The target is a thioredoxin domain-containing protein from a Marinimicrobia bacterium: MLQRKNESYTLRFVHRLWIFGFFFCFNCGGFELRLITVDELLREVRSYRGEKAVLVNIWATWCKPCVDEFPMIVNLENTEKDLKVIFVSADFIDNKKEVKKFLIQQNLKEDLFIKNQKDQKFIDGLHKDWTGALPFTILFGKTTGKVVDYWEGKRSKKEFLAAIRKTIK

The starting binder is an antibody Fv: VH: QVQLVQSGAEVKKPGSSVKVSCKASGGNFKYNDYSWVRQAPGQGLEWMGSIDVYEGETNYAQKFQGRVTITADESTSTAYMELSSLRSEDTAVYYCARHEFFTPLHWGQGTLVTVSS VL: DIQMTQSPSSVSASVGDRVTITCRASQGIGSKLNWYQQKPGKAPKLLIYAAKGEISGVPSRFSGSGSGTDFTLTISSLQPEDFATYYCQQHKNGPTFGQGTKVEIK

Structure prediction before any mutation:
Amino acid sequence: MLQRKNESYTLRFVHRLWIFGFFFCFNCGGFELRLITVDELLREVRSYRGEKAVLVNIWATWCKPCVDEFPMIVNLENTEKDLKVIFVSADFIDNKKEVKKFLIQQNLKEDLFIKNQKDQKFIDGLHKDWTGALPFTILFGKTTGKVVDYWEGKRSKKEFLAAIRKTIK
Amino acid sequence: QVQLVQSGAEVKKPGSSVKVSCKASGGNFKYNDYSWVRQAPGQGLEWMGSIDVYEGETNYAQKFQGRVTITADESTSTAYMELSSLRSEDTAVYYCARHEFFTPLHWGQGTLVTVSS
Amino acid sequence: DIQMTQSPSSVSASVGDRVTITCRASQGIGSKLNWYQQKPGKAPKLLIYAAKGEISGVPSRFSGSGSGTDFTLTISSLQPEDFATYYCQQHKNGPTFGQGTKVEIK
Repeated sequence: MLQRKNESYTLRFVHRLWIFGFFFCFNCGGFELRLITVDELLREVRSYRGEKAVLVNIWATWCKPCVDEFPMIVNLENTEKDLKVIFVSADFIDNKKEVKKFLIQQNLKEDLFIKNQKDQKFIDGLHKDWTGALPFTILFGKTTGKVVDYWEGKRSKKEFLAAIRKTIK
Repeated sequence: QVQLVQSGAEVKKPGSSVKVSCKASGGNFKYNDYSWVRQAPGQGLEWMGSIDVYEGETNYAQKFQGRVTITADESTSTAYMELSSLRSEDTAVYYCARHEFFTPLHWGQGTLVTVSS
Repeated sequence: DIQMTQSPSSVSASVGDRVTITCRASQGIGSKLNWYQQKPGKAPKLLIYAAKGEISGVPSRFSGSGSGTDFTLTISSLQPEDFATYYCQQHKNGPTFGQGTKVEIK
């Protein structure tokens, strides 16, 4: 049962008042870094089948190549209308505050995740060929919802775009 | 911020045992793996063993098999390393390390154990 | 056991020098190798994970390379704070450290 906070009736009226500068604190109170298992992640991915291709990026605050490529990936979602990007932090939950700070700096607003599962179970559940090396990127097809491509390590914008074009079909 | 705080320095006689503690702050202790590494004066680093707190599994370096016991107490978020039948060559600084995604990012301050008669 | 052999055992170098430290595994370990820096009286500090993975907050002058059995840590332009002892460690099977490389002021 998916029960969110009881804000449904207040959200309806507050959204209509945004023009008056009443857009305060919805992201403050509703800006949640969600704990996630691999099964829950795959469920999120499957919800986009038929609508968008999904790029999942597993990163950590201590992983410099993850952090370095992050802004480029954020920009890809802004320019590719048929692409959904999901970032999942592999930081332990005790680093949740720093993860949240980084994501806010990237101007991300929704679907913000941190892993809450034993490392090996998360790795094995996401892809059998993933060694656990970060960053890890995995692409799910728009139509099929199936894995189209994946890689370990940092890649260029050109390499990301080439893979995404194959995935959007 | 993650901190690993180890117990204080100890002076021990040959033949006795020592138990070094490593208290972790923050996080979910049972999802962490902990390892123990020692360093004799003027020498290199030596891996002693590790514990997977979630599964309760331990692994020990062959050199220490039978003398080292690594345990964890979830109620206090504390890992322990006990070394028995101490000899003078066990004089070393003992470090604990907490692994994050297979990576030992967090280290304790070290505990000096001196074994002398 | 997988033995790790570091070379050289010590390096005498000046600020600004390029320093190269090698580590050889007795059998293939893929990329399952870490590099550490240790200063006297301090715990080891992780510099490089997975042979060449950079750590946030570690200066970019530190880089790792290699796979299989032969690995290299490079300091592109040595700084005063880099005088320390460096260790490799394999973690494929029964983790083991190299014997260390001491980088000293010339």

Binder residues are labelled HC (heavy chain) or LC (light chain), and unprefixed residues belong to the target. Numbering is sequential along each chain. All structures and effects on binding come from computation, not laboratory measurement.

The site is mostly loops, around W62, A90 to D94, N116 to K118 and W130 to P135, with helical residues such as K64, D119 and I123 alongside. At the start, CDR-H3 meets F92, D94 and I123, CDR-H1 and CDR-H2 reach K118, and CDR-L2 lies along T61 to K64. Each trial mutates the best design so far, the incumbent, and is compared with it.

## Trial 1: HC 100

Under E to S at HC position 100, in CDR-H3, predicted binding is greatly improved. The glutamate touches F92 and hydrogen-bonds to its backbone, but holds a negative charge close to D91. Serine keeps contact with F92 and bonds to the backbone of A90 instead. HC L105 and HC H106 also reach F92, and HC N28 bonds to N116. Relief of charge repulsion is the likely explanation. This design becomes the incumbent.

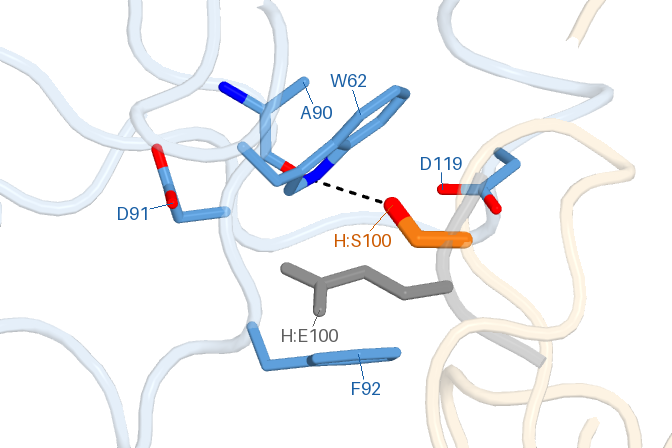
E to S at HC 100 is shown with W62, A90, D91, F92 and D119, the old side chain gray, the new one orange and target residues blue. The close-ups each come from a single predicted structure, whose polar contacts are dashed; some don't hold up in repeat predictions, and the text doesn't count them.

## Trial 2: HC 104, LC 54 and LC 55

If the binder takes on P to F at HC position 104, E to L at LC position 54 and I to V at LC position 55, its predicted engagement is enhanced. HC 104 makes no lasting target contact in either form. In CDR-L2, leucine preserves the glutamate's contact and backbone hydrogen bond with K64, while valine only grazes W62, which isoleucine rested against. HC F102 gains Q120 and LC S56 bonds to the C63 backbone, although HC S100 loses its bond to A90. No single mutation can be credited, and all three carry forward.

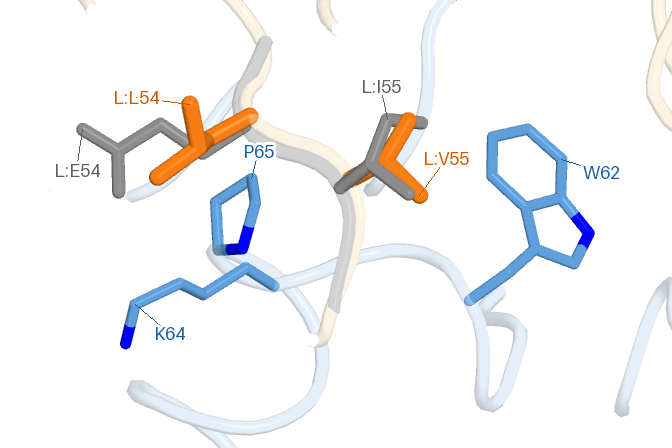
E to L at LC 54 and I to V at LC 55 are shown with W62, K64 and P65.

## Trial 3: HC 100, HC 101 and LC 56

Modelling S to V at HC position 100, F to Y at HC position 101 and S to I at LC position 56 suggests much poorer binding. Valine still meets F92. HC F101 occupies a largely hydrophobic pocket lined by A90, I123, W130, G132 and L134; tyrosine keeps only I123 of these, perhaps because its hydroxyl fits badly. Isoleucine adds nonpolar contacts but loses the serine side chain's hydrogen bonds to the backbone from T61 to K64. Either loss could account for the result. The incumbent stays.

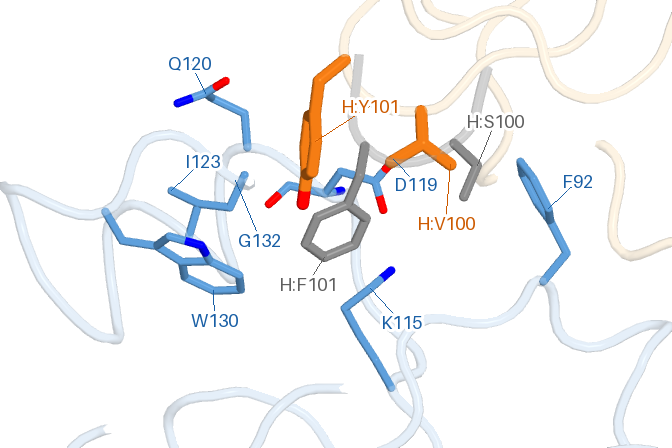
F to Y at HC 101 and S to V at HC 100 are shown with target residues including F92, D119, I123 and W130.

## Trial 4: LC 93

Next is N to S at LC position 93, in CDR-L3. Predicted affinity for the target is about the same. Neither side chain makes a persistent target contact, which probably explains the indifference. The mutation is not kept.

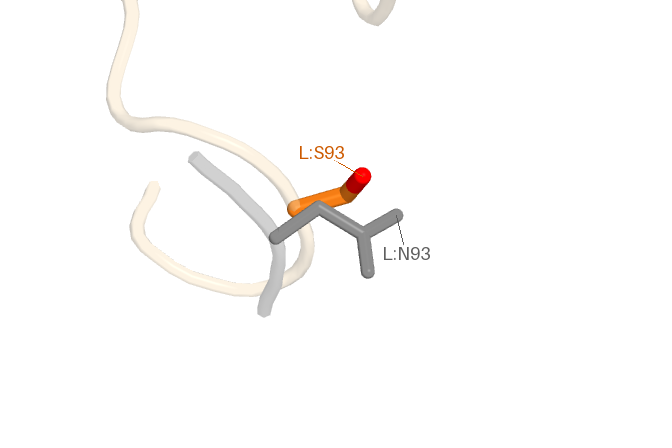
N to S at LC 93 is shown, with no target residue near enough to draw.

## Trial 5: LC 49 and LC 54

Under Y to E at LC position 49 and L to G at LC position 54, predicted binding is severely impaired. The framework tyrosine lies against W62 and L134 and hydrogen-bonds to the L134 backbone, while the leucine meets K64. The mutant cannot be placed reliably on the target, so its contacts are unknown. Putting a charge beside hydrophobic residues and loosening CDR-L2 with glycine are both plausible costs. Neither mutation is kept.

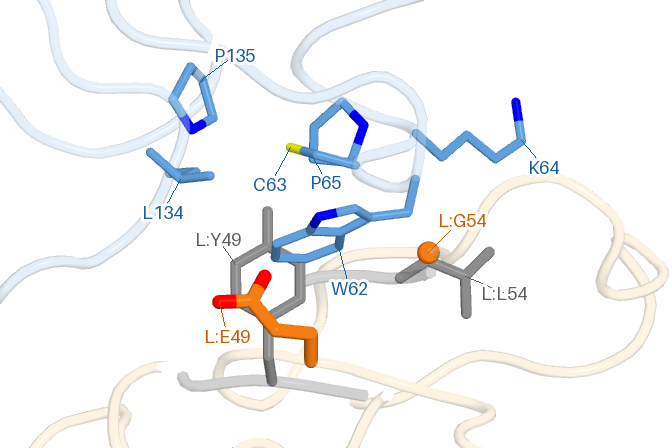
Y to E at LC 49 and L to G at LC 54 are shown with target residues including W62, K64 and L134.

## Trial 6: HC 98 and LC 54

With R to Y at HC position 98 and L to I at LC position 54, engagement will likely be much weaker. The arginine, in CDR-H3, rests against F92 and forms a salt bridge with D94, which neutral tyrosine cannot replace. The change beside K64 is chemically milder, but the modelled complex is too uncertain to separate their effects. The incumbent stays.

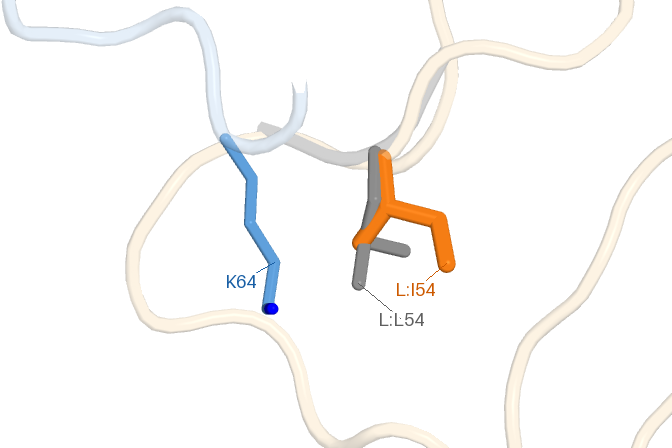
L to I at LC 54 is shown with K64.

## Trial 7: HC 98 and HC 101

Modelling R to H at HC position 98 and F to W at HC position 101 suggests far poorer binding. Histidine retains F92 but loses the salt bridge to D94. Tryptophan keeps the phenylalanine's contacts and adds W62 and a hydrogen bond to the G132 backbone, while HC F102 loses Q120. The missing salt bridge is a likely cause, though the larger ring may also crowd the pocket. Both mutations are discarded.

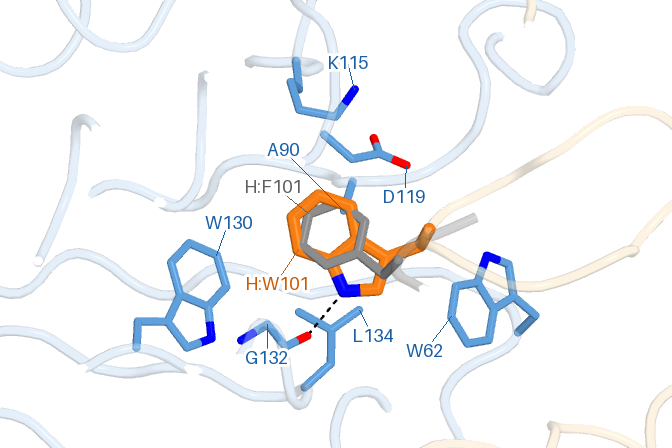
F to W at HC 101 is shown with target residues including W62, A90, W130, G132 and L134.

## Trial 8: HC 101

Next is F to K at HC position 101. Predicted affinity for the target is greatly worsened. Of the phenylalanine's partners, lysine retains only I123, and the backbone hydrogen bond to D119 disappears. HC S100 bonds to D119 but loses F92. This lone mutation suggests that the pocket needs nonpolar filling and accommodates a charge poorly. The incumbent stays.

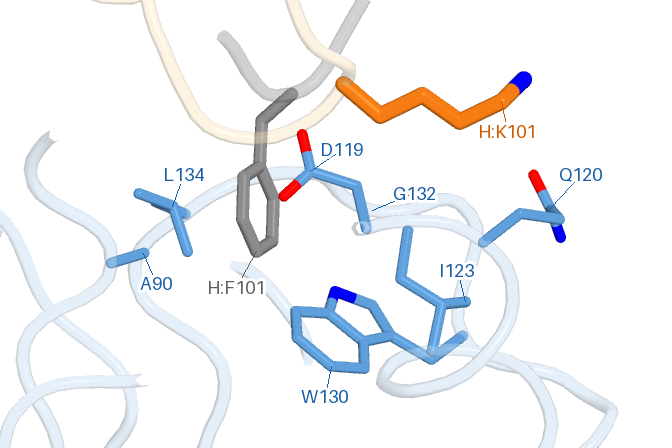
F to K at HC 101 is shown with target residues including A90, D119, I123, W130 and L134.

## Trial 9: HC 100 and LC 49

Under S to G at HC position 100 and Y to D at LC position 49, predicted binding is strongly impaired. Glycine removes the side chain beside F92, and aspartate replaces the ring against W62 and L134. No dependable bound arrangement emerges. As in trial 5, an acid at LC 49 is suspect, but neither trial isolates it. Neither mutation is kept.

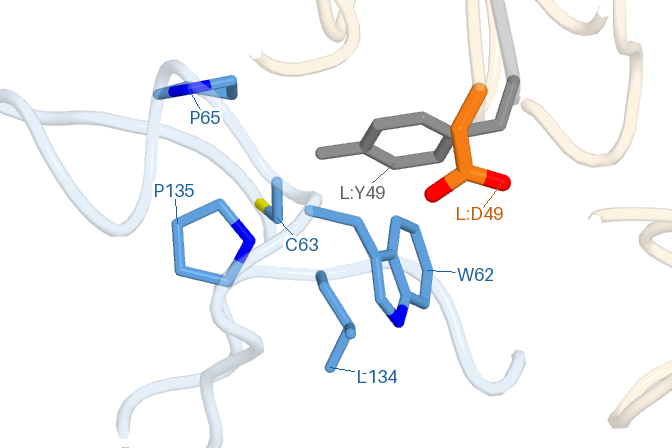
Y to D at LC 49 is shown with W62, C63, P65, L134 and P135.

## Trial 10: HC 98

If the binder takes on R to Y at HC position 98 alone, its engagement will likely be severely impaired. The placement is again unreliable, so this mutation suffices for a decline like that of trial 6. Together with the histidine variant, it suggests that the arginine's reach and positive charge at D94 matter. The incumbent stays.

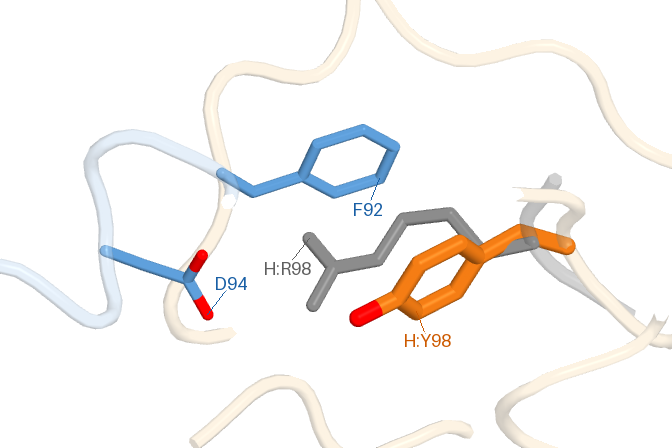
R to Y at HC 98 is shown with F92 and D94.

## Trial 11: HC 55, LC 32 and LC 56

Modelling E to R at HC position 55, K to R at LC position 32 and S to A at LC position 56 suggests much poorer binding. In CDR-H2, HC 55 loses a faint contact with K121; in CDR-L1, LC 32 gains T131. Alanine keeps the backbone-to-backbone bond with W62 but has no hydroxyl for the other bonds along that loop. This loss echoes trial 3, though both trials include other mutations. All three are discarded.

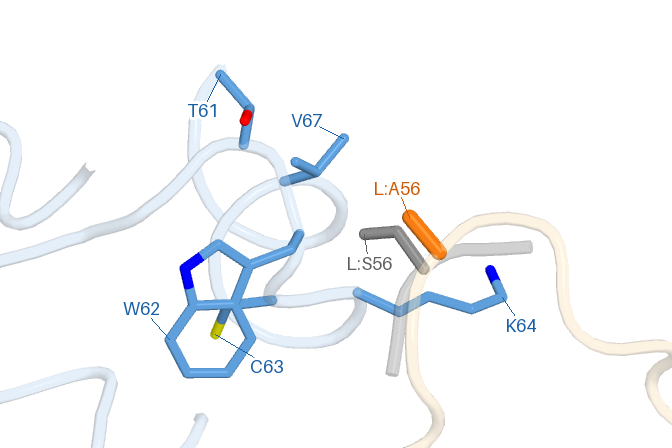
S to A at LC 56 is shown with T61, W62, C63, K64 and V67.

## Trial 12: HC 31, HC 102 and LC 32

Next are Y to S at HC position 31, F to Q at HC position 102 and K to L at LC position 32. Predicted affinity for the target falls sharply. In CDR-H1, serine gives up the tyrosine's contact with N116. HC F102 lies against Q120, I123 and G132, whereas glutamine merely brushes Q120 and T131. Leucine adds only a marginal contact with T131. The lost packing of the two rings may explain the decline. The incumbent stays.

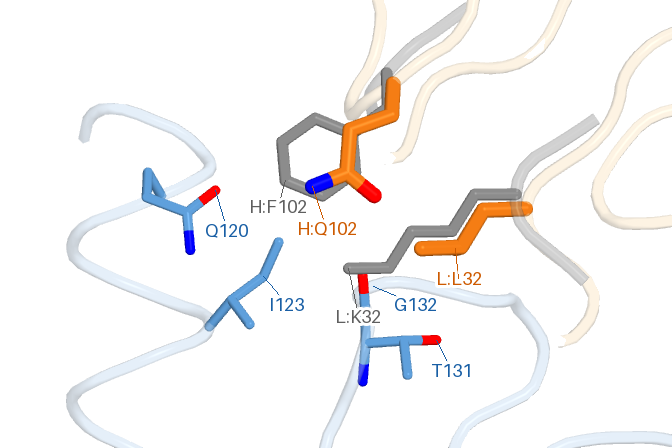
F to Q at HC 102 and K to L at LC 32 are shown with Q120, I123, T131 and G132.

## Trial 13: HC 101 and HC 102

Under F to M at HC position 101 and F to H at HC position 102, predicted binding is improved. Methionine keeps the pocket contacts and the backbone bond to D119, trading K115 for W62. Histidine exchanges the phenylalanine's packing for hydrogen bonds to Q120 and the T131 backbone. A flexible nonpolar chain may suit the pocket while a polar ring suits its rim, but their contributions are not separated. The pair enters the incumbent.

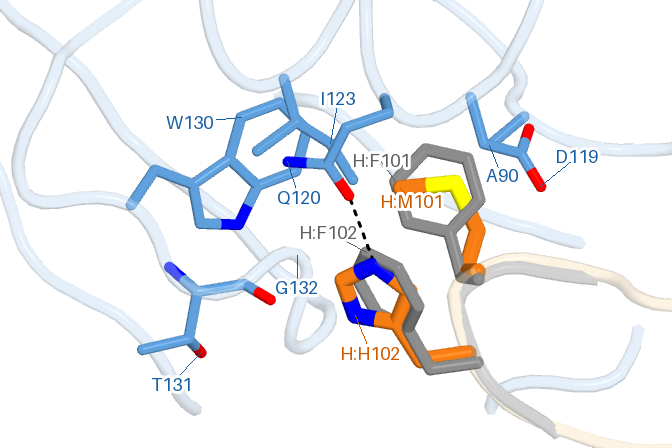
F to M at HC 101 and F to H at HC 102 are shown with target residues including Q120, I123, W130 and T131.

## Trial 14: HC 52

With D to K at HC position 52, in CDR-H2, engagement will likely be impaired. The aspartate forms a salt bridge with K118, which lysine scarcely contacts and probably repels. HC D33 and HC E55 pair with K118 instead, perhaps softening the loss, but HC E55 gives up its bridge to K121. The mutation is not kept.

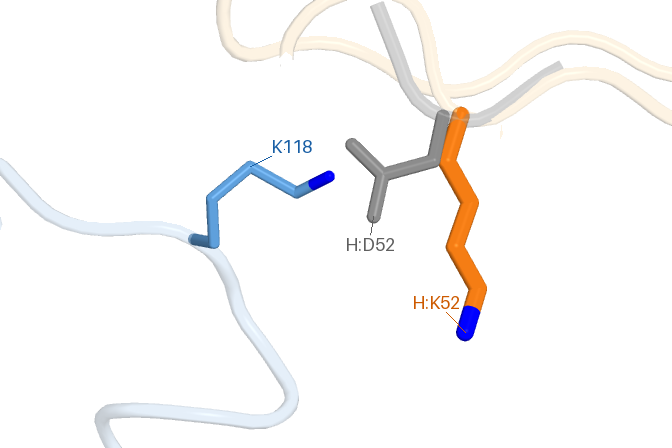
D to K at HC 52 is shown with K118.

## The resulting design

The best design comes from trial 13 and combines HC S100, M101, H102 and F104 with LC L54 and V55. It is predicted to bind far better than the start, with a confidently modelled interface.

Its sequence is: VH: QVQLVQSGAEVKKPGSSVKVSCKASGGNFKYNDYSWVRQAPGQGLEWMGSIDVYEGETNYAQKFQGRVTITADESTSTAYMELSSLRSEDTAVYYCARHSMHTFLHWGQGTLVTVSS VL: DIQMTQSPSSVSASVGDRVTITCRASQGIGSKLNWYQQKPGKAPKLLIYAAKGLVSGVPSRFSGSGSGTDFTLTISSLQPEDFATYYCQQHKNGPTFGQGTKVEIK

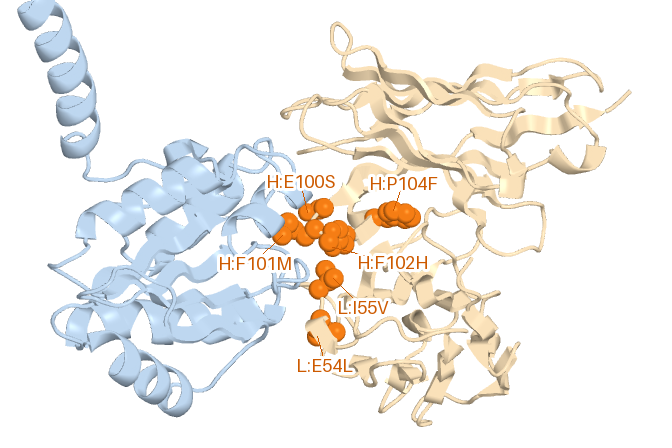
The whole final complex is shown with the target pale blue, the binder pale orange and side chains that differ from the start as orange spheres.

## What the target wants

The predictions favor a nonpolar side chain, methionine or phenylalanine, at HC 101 in the pocket by I123, W130 and L134. Around it they favor matched charges: arginine at HC 98 for D94, aspartate at HC 52 for K118, and a small neutral serine at HC 100 near D91.

With less certainty, because these positions change only in combination, they favor histidine at HC 102 alongside HC M101, tyrosine at LC 49 against W62 and L134, and serine at LC 56 to bond to the backbone from T61 to K64.

They disfavor like charges facing D91 or K118, lysine in the pocket, and loss of the D94 salt bridge. Acids at LC 49 and removal of the LC 56 hydroxyl are probably best avoided too.